Researcher: A loop lysine stands out in this site on antibiotic biosynthesis monooxygenase from Actinomycetota, because the starting antibody Fv engages both its charge and its backbone.

The target is: MILEHAWLTVIEGREAEFESAMAKAFAIIESAPGCHGAEVRRVVESLNYVLIVKWDSVKAHMEGFRTSPLFEEWRAATHHFYSEKPYVIHYSEPIAR

The starting design is: VH: QVQLQESGPGLVKPSETLSLTCTVSGFTSIIANDHWVRQAPGKGLEWLGVISVSGEPDYNTPFTSRLTISVDTSKNQFSLKLSSVTAADTAVYYCARQPLLGGPHWGQGTLVTVSS VL: EIVLTQSPDFQSVTPKEKVTITCRASQSLDNRLHWYQQKPDQSPKLLIKHVKKLESGIPSRFSGSGSGTDFTLTINSLEAEDAATYYCQQSSDESDTFGQGTKLEIK

Modelled complex:
């Protein structure tokens, strides 16, 4: 499993509205094939947010979800709150101890 | 500091594929969104598309069937391919990088002529 | 698709004057409207991000205002080096679009 990490910049003044909308929108992305959960956290040091999603693989995210009708529904529910395109990277499994 | 340079053929035949590469130097951050913008002679700016460092593209609607943007993080490069070109695709092509922190960095632009 | 319409297309201006350029969007943008300057044979340069946030290194004579669908770039006390073409740009989640441009020339 891999993690998606999206850095989100929300339109100033729309933070509470975004949080309410995101709470309803998780059902969309969590229904995607290969998704094992999603969460959004506010950055402690700033007014930004991070979206963290567990995927089976980068392909499940990039080729599965992003090309599906679920992505269009997800985008319609969430992306109008962003003041710029999210910054997206992927993390591996945890490094062995 | 950060410099972007477009490279590729300056002349492309109609119906062929226009291919450009943007090479980024002086900047090591991998968290950015990379854009292609063009400008036909004497005309305004036209946004073509964007790609994240993870390879997530978004394309301007008229170009979705002809345009591919890709990224190669090992070479600090991102690329554009525009298929089935016509004279209407003659333009100066700009690459730009919008990092997570700071303002955008633009290349100098490269003229691509589609000769009929 | 979001269309941006600028006014005027062209303006001949005198140094020290106040100049106003408008941008009208076909849909509400909230704060997703930005302003670029382009001088002849140069790449575009970002002046203002998110309606009114001046970029680092940009002179304070530039300012932006507006909301929703109507936006304005103002140059207080124009300088000769401000002769350029100005573009508004929107940053929706699906695309970025530019206005058609406003060319400023010095009398």
């Amino acid at each position: 499993m891999i993690l998606e990490h999206a850095w989100l910049t929300v339109i100033e003044g729309r933070e509470a509205e975004f949080e309410s909308a995101m709470a309803k929108a998780f059902a969309i992305i969590e229904s995607a094939p290969g998704c094992h959960g999603a969460e959004v956290r506010r950055v402690v040091e700033s007014l930004n947010y991070v979206l963290i999603v567990k995927w089976d693989s980068v392909k499940a995210h990039m080729e599965g979800f992003r090309t599906s009708p679920l992505f269009e529904e997800w985008r319609a529910a969430t992306h109008h709150f962003y003041s710029e395109k999210p910054y997206v990277i992927h993390y591996s499994e945890p490094i062995a101890r | 500091q950060v410099q972007l340079q477009e490279s590729g053929p300056g002349l492309v035949k109609p119906s062929e594929t226009l291919s450009l590469t943007c090479t980024v130097s002086g900047f090591t951050s991998i968290i950015a969104n990379d854009h292609w913008v063009r400008q036909a002679p004497g005309k305004g700016l036209e946004w073509l598309g964007v790609i994240s460092v993870s390879g997530e593209p978004d394309y301007n609607t008229p170009f979705t069937s002809r345009l591919t943007i890709s990224v190669d993080t090992s070479k600090n490069q991102f690329s554009l391919k525009l298929s089935s070109v016509t004279a209407a695709d003659t333009a100066v092509y700009y690459c730009a990088r919008q990092p997570l922190l700071g303002g955008p960095h633009w290349g100098q632009g490269t003229l691509v002529t589609v000769s009929s | 698709e979001i269309v941006l319409t600028q006014s005027p297309d062209f303006q001949s201006v005198t140094p020290k004057e106040k100049v106003t350029i408008t941008c009208r969007a076909s849909q509400s943008l909230d704060n997703r409207l930005h302003w670029y300057q382009q001088k002849p044979d140069q790449s575009p340069k970002l002046l203002i991000k998110h309606v009114k946030k001046l970029e680092s290194g940009i002179p304070s004579r530039f300012s932006g205002s507006g909301s929703g669908t109507d936006f304005t770039l103002t140059i207080n006390s124009l300088e000769a080096e401000d002769a350029a073409t100005y573009y508004c740009q929107q940053s929706s989640d699906e695309s970025d679009t530019f206005g058609q441009g406003t060319k400023l020339e010095i009398k």

Modeller: That lysine is K85. Numbering is sequential along each chain; H: and L: mark the binder's heavy and light chains, and unprefixed residues are the target's. All structures and binding effects here are predictions, so experiments might disagree.

Researcher: H:A32 only grazes Y87. What does H:A32V do?

Modeller: Predicted binding is unchanged. Valine makes the same marginal contact, and the starting design stays.

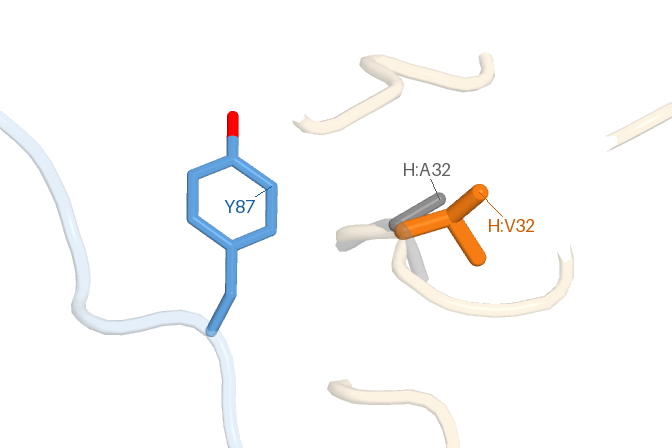
H:A32V beside Y87, with the old side chain gray, the new one orange and the target blue. Dashes in these pictures mark polar contacts in a single prediction; some don't hold up in repeat predictions, and the text doesn't count them.

Researcher: H:L100 rests against W7 and Y87, while L:D30 touches I11 and forms a salt bridge with R14. What about H:L100M with L:D30Y?

Modeller: The pair is predicted to be tolerated, but is not kept. Methionine covers the same aromatic rings, and tyrosine lies against I11 and R14, perhaps making up for the salt bridge.

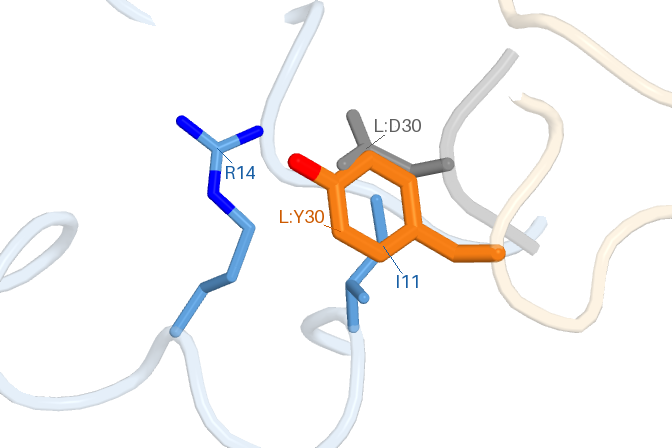
L:D30Y with I11 and R14.

Researcher: And L:D30W with L:N31I, replacing that aspartate and an asparagine that skims I11, E12 and S83?

Modeller: Predicted binding is reduced, so both are dropped. Tryptophan meets I11 and R14, and isoleucine meets I11. Adjacent hydrophobic groups may suit this partly charged loop poorly.

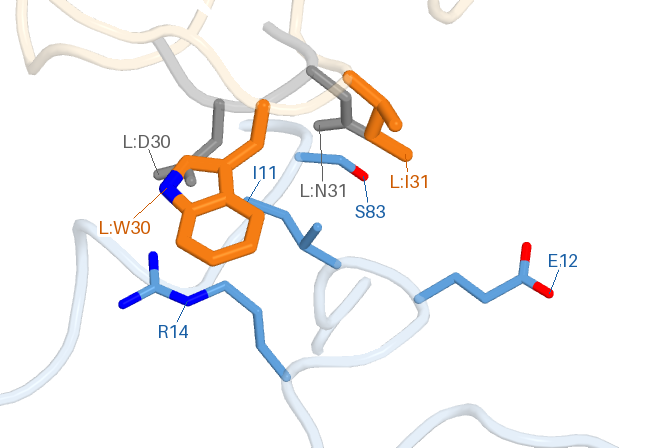
L:D30W and L:N31I near I11, E12, R14 and S83.

Researcher: H:E56 pairs with R66 and touches M62 and V88, with the like-charged E4 nearby. How does H:E56D fare?

Modeller: It is predicted to strengthen binding and becomes the best design so far. Aspartate keeps R66 and adds a salt bridge and backbone hydrogen bond to K85, while L:H50 gains a hydrogen bond to S83. The shorter acid probably fits between the positive charges while avoiding E4.

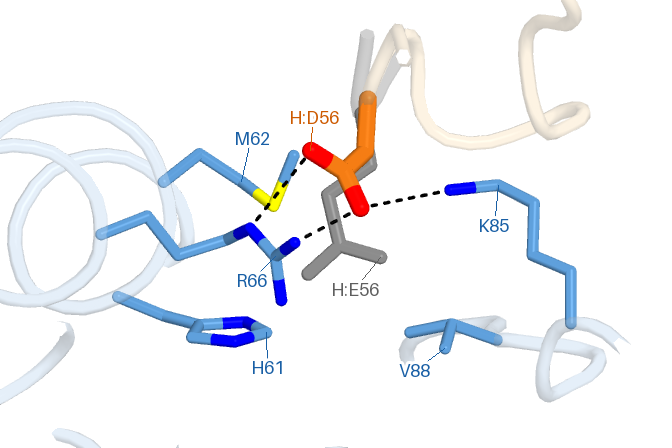
H:E56D among M62, R66, K85 and V88.

Researcher: On that design, H:N33 hydrogen-bonds to the backbone of K85 and P86 and leans on Y87. What follows from H:N33E?

Modeller: A large predicted loss, so asparagine stays. No reliable bound arrangement emerges. Glutamate is longer and its side chain cannot donate hydrogen bonds, which may spoil the match to the target backbone.

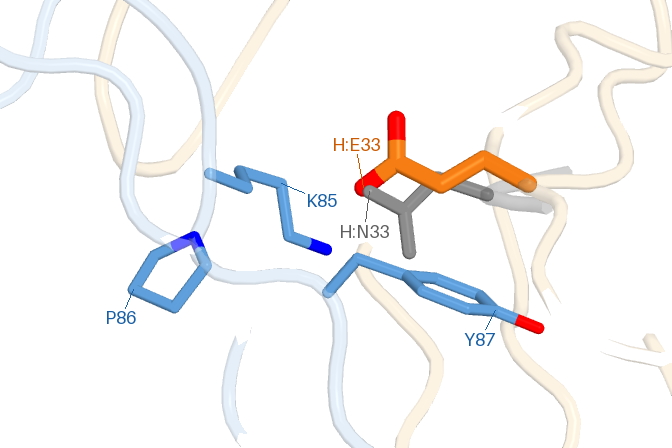
H:N33E with K85, P86 and Y87.

Researcher: The backbone of H:P99 hydrogen-bonds to Y87. What about H:P99Y?

Modeller: Predicted binding is unchanged, and proline is retained. Tyrosine hardly reaches Y87, and both the L:K49 salt bridge to E84 and the L:H50 bond to S83 disappear. The contacts do not explain why this is tolerated.

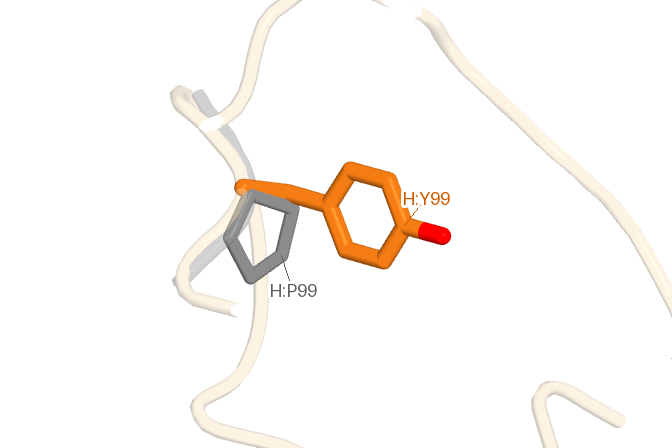
H:P99Y, with no target residue close enough to draw.

Researcher: H:D56 pairs with R66 and K85, and H:D58 with R75 and K85. What happens with H:D56V plus H:D58N?

Modeller: This mutant is expected to be a much weaker binder and is discarded. Valine touches M62, asparagine finds no lasting partner, and H:N33 and H:S54 lose contacts, though the light chain gains some. Neutralizing both acids facing this basic patch is the likely cause.

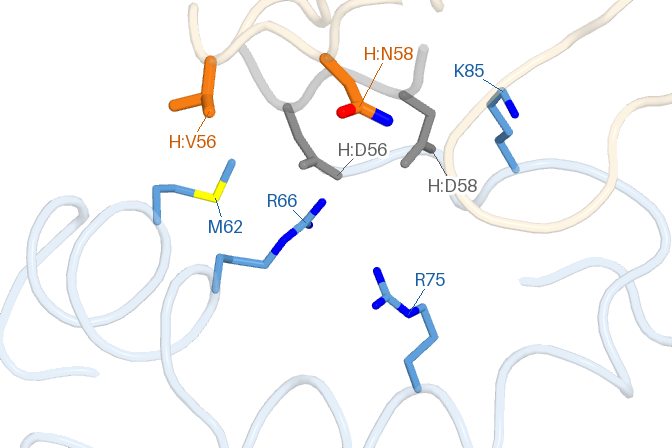
H:D56V and H:D58N with M62, R66, R75 and K85.

Researcher: H:Q98 just brushes Y87. How does H:Q98W compare?

Modeller: It is predicted to weaken binding, so glutamine stays. The new residue gains a backbone hydrogen bond to Y87, leaving the loss unexplained by contacts.

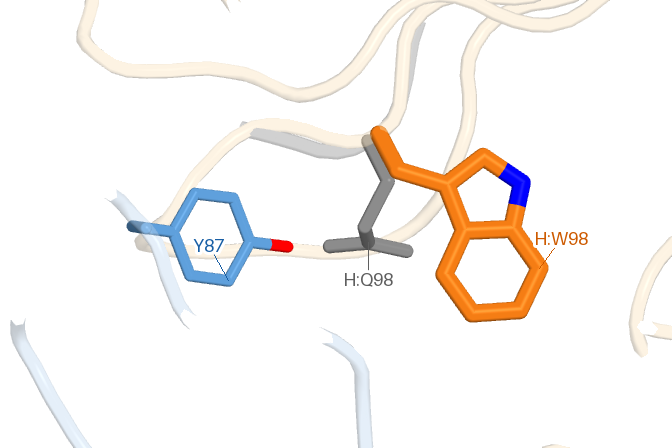
H:Q98W beside Y87.

Researcher: What about H:Q98Y there, together with L:R32Y, where arginine lies against I11 and S83?

Modeller: The combination is predicted to be severely damaging and is dropped. The complex cannot be placed with confidence. Either ring might be hard to accommodate.

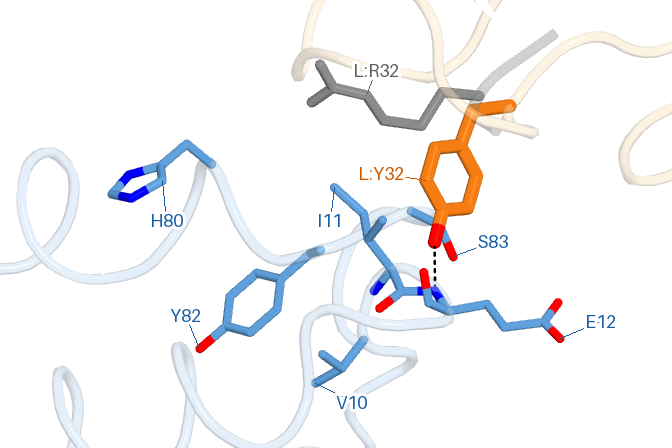
L:R32Y near I11, E12, Y82 and S83.

Researcher: H:S54 touches V88 and hydrogen-bonds to its backbone, while L:D30 still meets I11 and R14. What comes of H:S54I with L:D30Y?

Modeller: A predicted gain, making this the best design so far. Isoleucine nestles against M62, V88, I89 and H90, and tyrosine against I11 and R14. The added nonpolar contact plausibly outweighs the lost polar bonds, including that from H:P99 to Y87, though this mutant cannot separate the replacements.

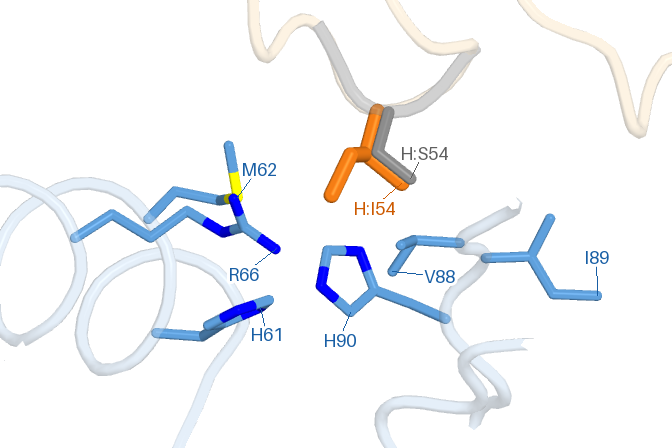
H:S54I among M62, V88, I89 and H90.

Researcher: From there, what does L:N31F do to the asparagine at the fringe of I11, E12 and S83?

Modeller: Predicted binding is reduced, and asparagine is kept. Phenylalanine presses against E12, and covering a carboxylate with a nonpolar ring may be costly.

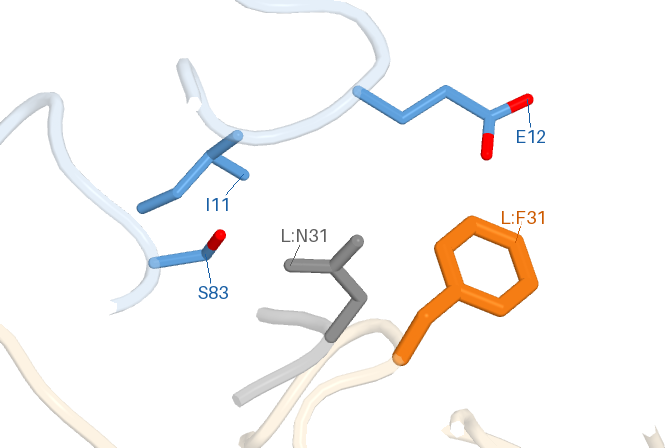
L:N31F with I11, E12 and S83.

Researcher: H:I54 covers the patch around V88, while L:D93 pairs with R75 and touches H79. What about H:I54S with L:D93E?

Modeller: That mutant is expected to be a weaker binder and is set aside. The hydrogen bonds to V88 and from H:P99 to Y87 return, while glutamate keeps H79 but loses R75. Lost packing, the lost salt bridge or both could be responsible.

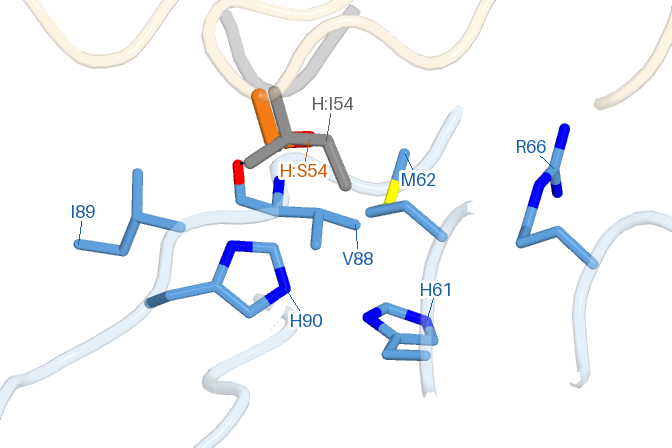
H:I54S among M62, V88, I89 and H90.

Researcher: And L:Y30D alone, removing the ring from I11 and R14?

Modeller: It is predicted to be tolerated, with no advantage, so tyrosine stays. Aspartate touches I11 and restores the R14 salt bridge. Since the two seem interchangeable, H:S54I probably supplied the earlier gain.

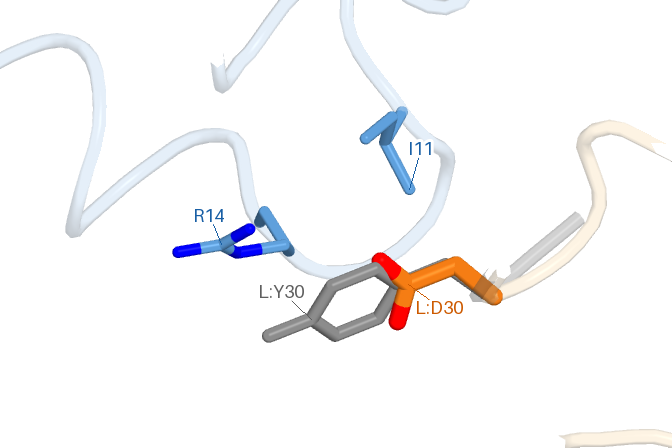
L:Y30D with I11 and R14.

Researcher: L:R32 contacts I11 and S83, and L:S91 hydrogen-bonds to the S83 backbone. How do L:R32Y and L:S91T fare together?

Modeller: Predicted binding is sharply reduced, and neither is kept. Tyrosine touches T9 and hydrogen-bonds to S83, but threonine loses the backbone bond. Both mutants containing L:R32Y fare very poorly, which casts suspicion on it without isolating it.

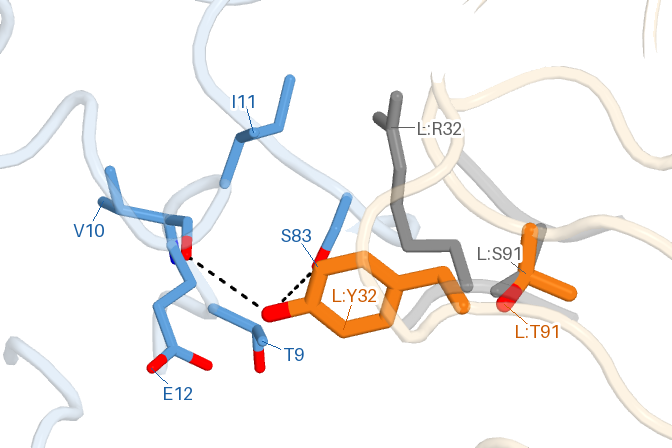
L:R32Y and L:S91T near T9, I11 and S83, with the old binder laid onto the new pose.

Researcher: H:D58 forms salt bridges with R75 and K85, and L:E94 with R75. What about H:D58Y plus L:E94A?

Modeller: They are predicted to be damaging and are dropped. Tyrosine rests on R75, which alanine scarcely reaches, and H:D56 loses its bonds to K85. New hydrogen bonds elsewhere apparently cannot make up for the disrupted charge network.

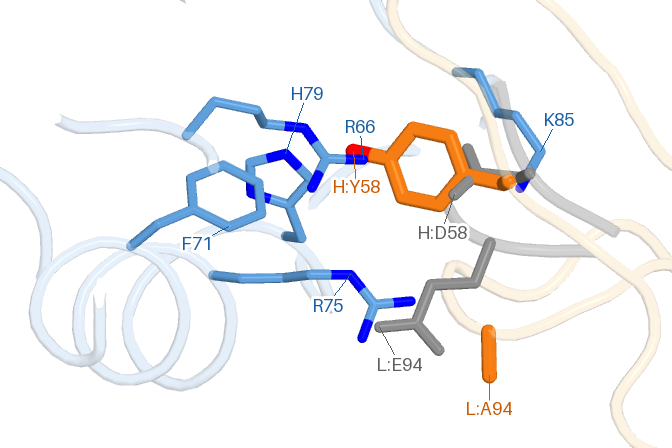
H:D58Y and L:E94A with R66, R75, H79 and K85.

Researcher: H:S52 skims K85, and H:I54 meets M62, V88, I89 and H90. What do H:S52G and H:I54T do?

Modeller: Predicted binding is unchanged, so the best design so far stands. Glycine remains marginal, and threonine reaches the same residues as isoleucine, suggesting that a smaller branched side chain can serve.

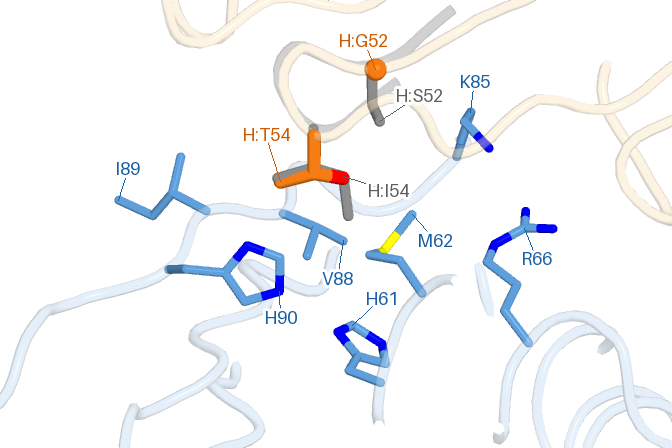
H:I54T and H:S52G near M62, K85, V88, I89 and H90.

Researcher: H:V53 lightly touches V88 and I89, and L:E94 still pairs with R75. What about H:V53A with L:E94S?

Modeller: The pair is predicted to be advantageous and becomes the best design so far. Alanine only grazes V88 and serine has no persistent contact, but L:S92 gains a backbone-to-backbone hydrogen bond with K85. Smaller side chains may let the loops settle, though neither replacement can be credited alone.

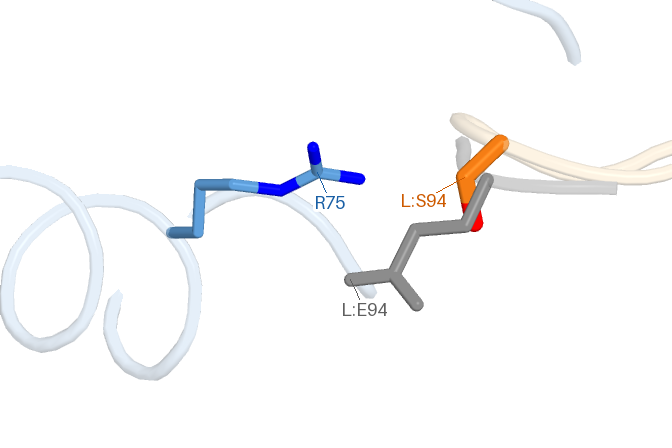
L:E94S beside R75.

Researcher: L:H50 now only brushes S83, and L:D93 lies against H79 and Y82. How does L:H50F with L:D93P compare?

Modeller: It is a predicted loss and is not kept. Phenylalanine remains peripheral, and proline retains H79 and Y82. L:N31 gains a hydrogen bond to E12, but H:I31 leaves Y87 and L:S92 loses its K85 bond, possibly because proline constrains the neighboring backbone.

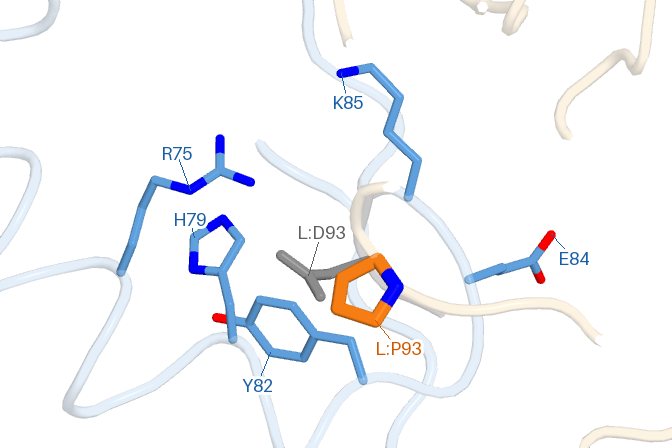
L:D93P near H79, Y82 and K85.

Researcher: Which design is best overall?

Modeller: The one carrying H:V53A, H:S54I, H:E56D, L:D30Y and L:E94S. It is expected to be a much stronger binder than the start, and its interface is modelled with confidence.

Its sequence is: VH: QVQLQESGPGLVKPSETLSLTCTVSGFTSIIANDHWVRQAPGKGLEWLGVISAIGDPDYNTPFTSRLTISVDTSKNQFSLKLSSVTAADTAVYYCARQPLLGGPHWGQGTLVTVSS VL: EIVLTQSPDFQSVTPKEKVTITCRASQSLYNRLHWYQQKPDQSPKLLIKHVKKLESGIPSRFSGSGSGTDFTLTINSLEAEDAATYYCQQSSDSSDTFGQGTKLEIK

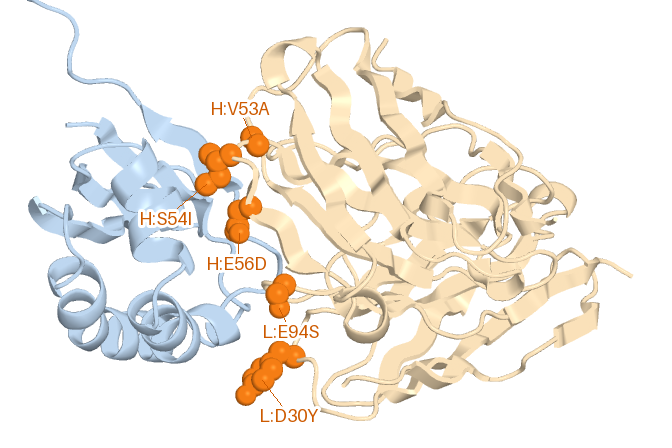
The final complex, with the target pale blue, the binder pale orange and side chains differing from the start as orange spheres.

Researcher: What does this target want from a binder?

Modeller: The predictions favor aspartates at H:56 and H:58 facing R66, R75 and K85, with H:N33, L:S91 and L:S92 hydrogen-bonding to the backbone of the lysine's loop. They also favor a branched side chain at H:54 against the patch around M62 and V88. H:I31 and H:L100 supply nonpolar contact around Y87, L:30 accepts aspartate or tyrosine, and small residues at H:53 and L:94 are favored together.

They argue against neutralizing those heavy-chain aspartates, glutamate at H:33, bulky hydrophobic residues at L:31 and tryptophan at H:98. Replacing L:R32 or L:D93 also looks risky, although that evidence comes only from paired replacements.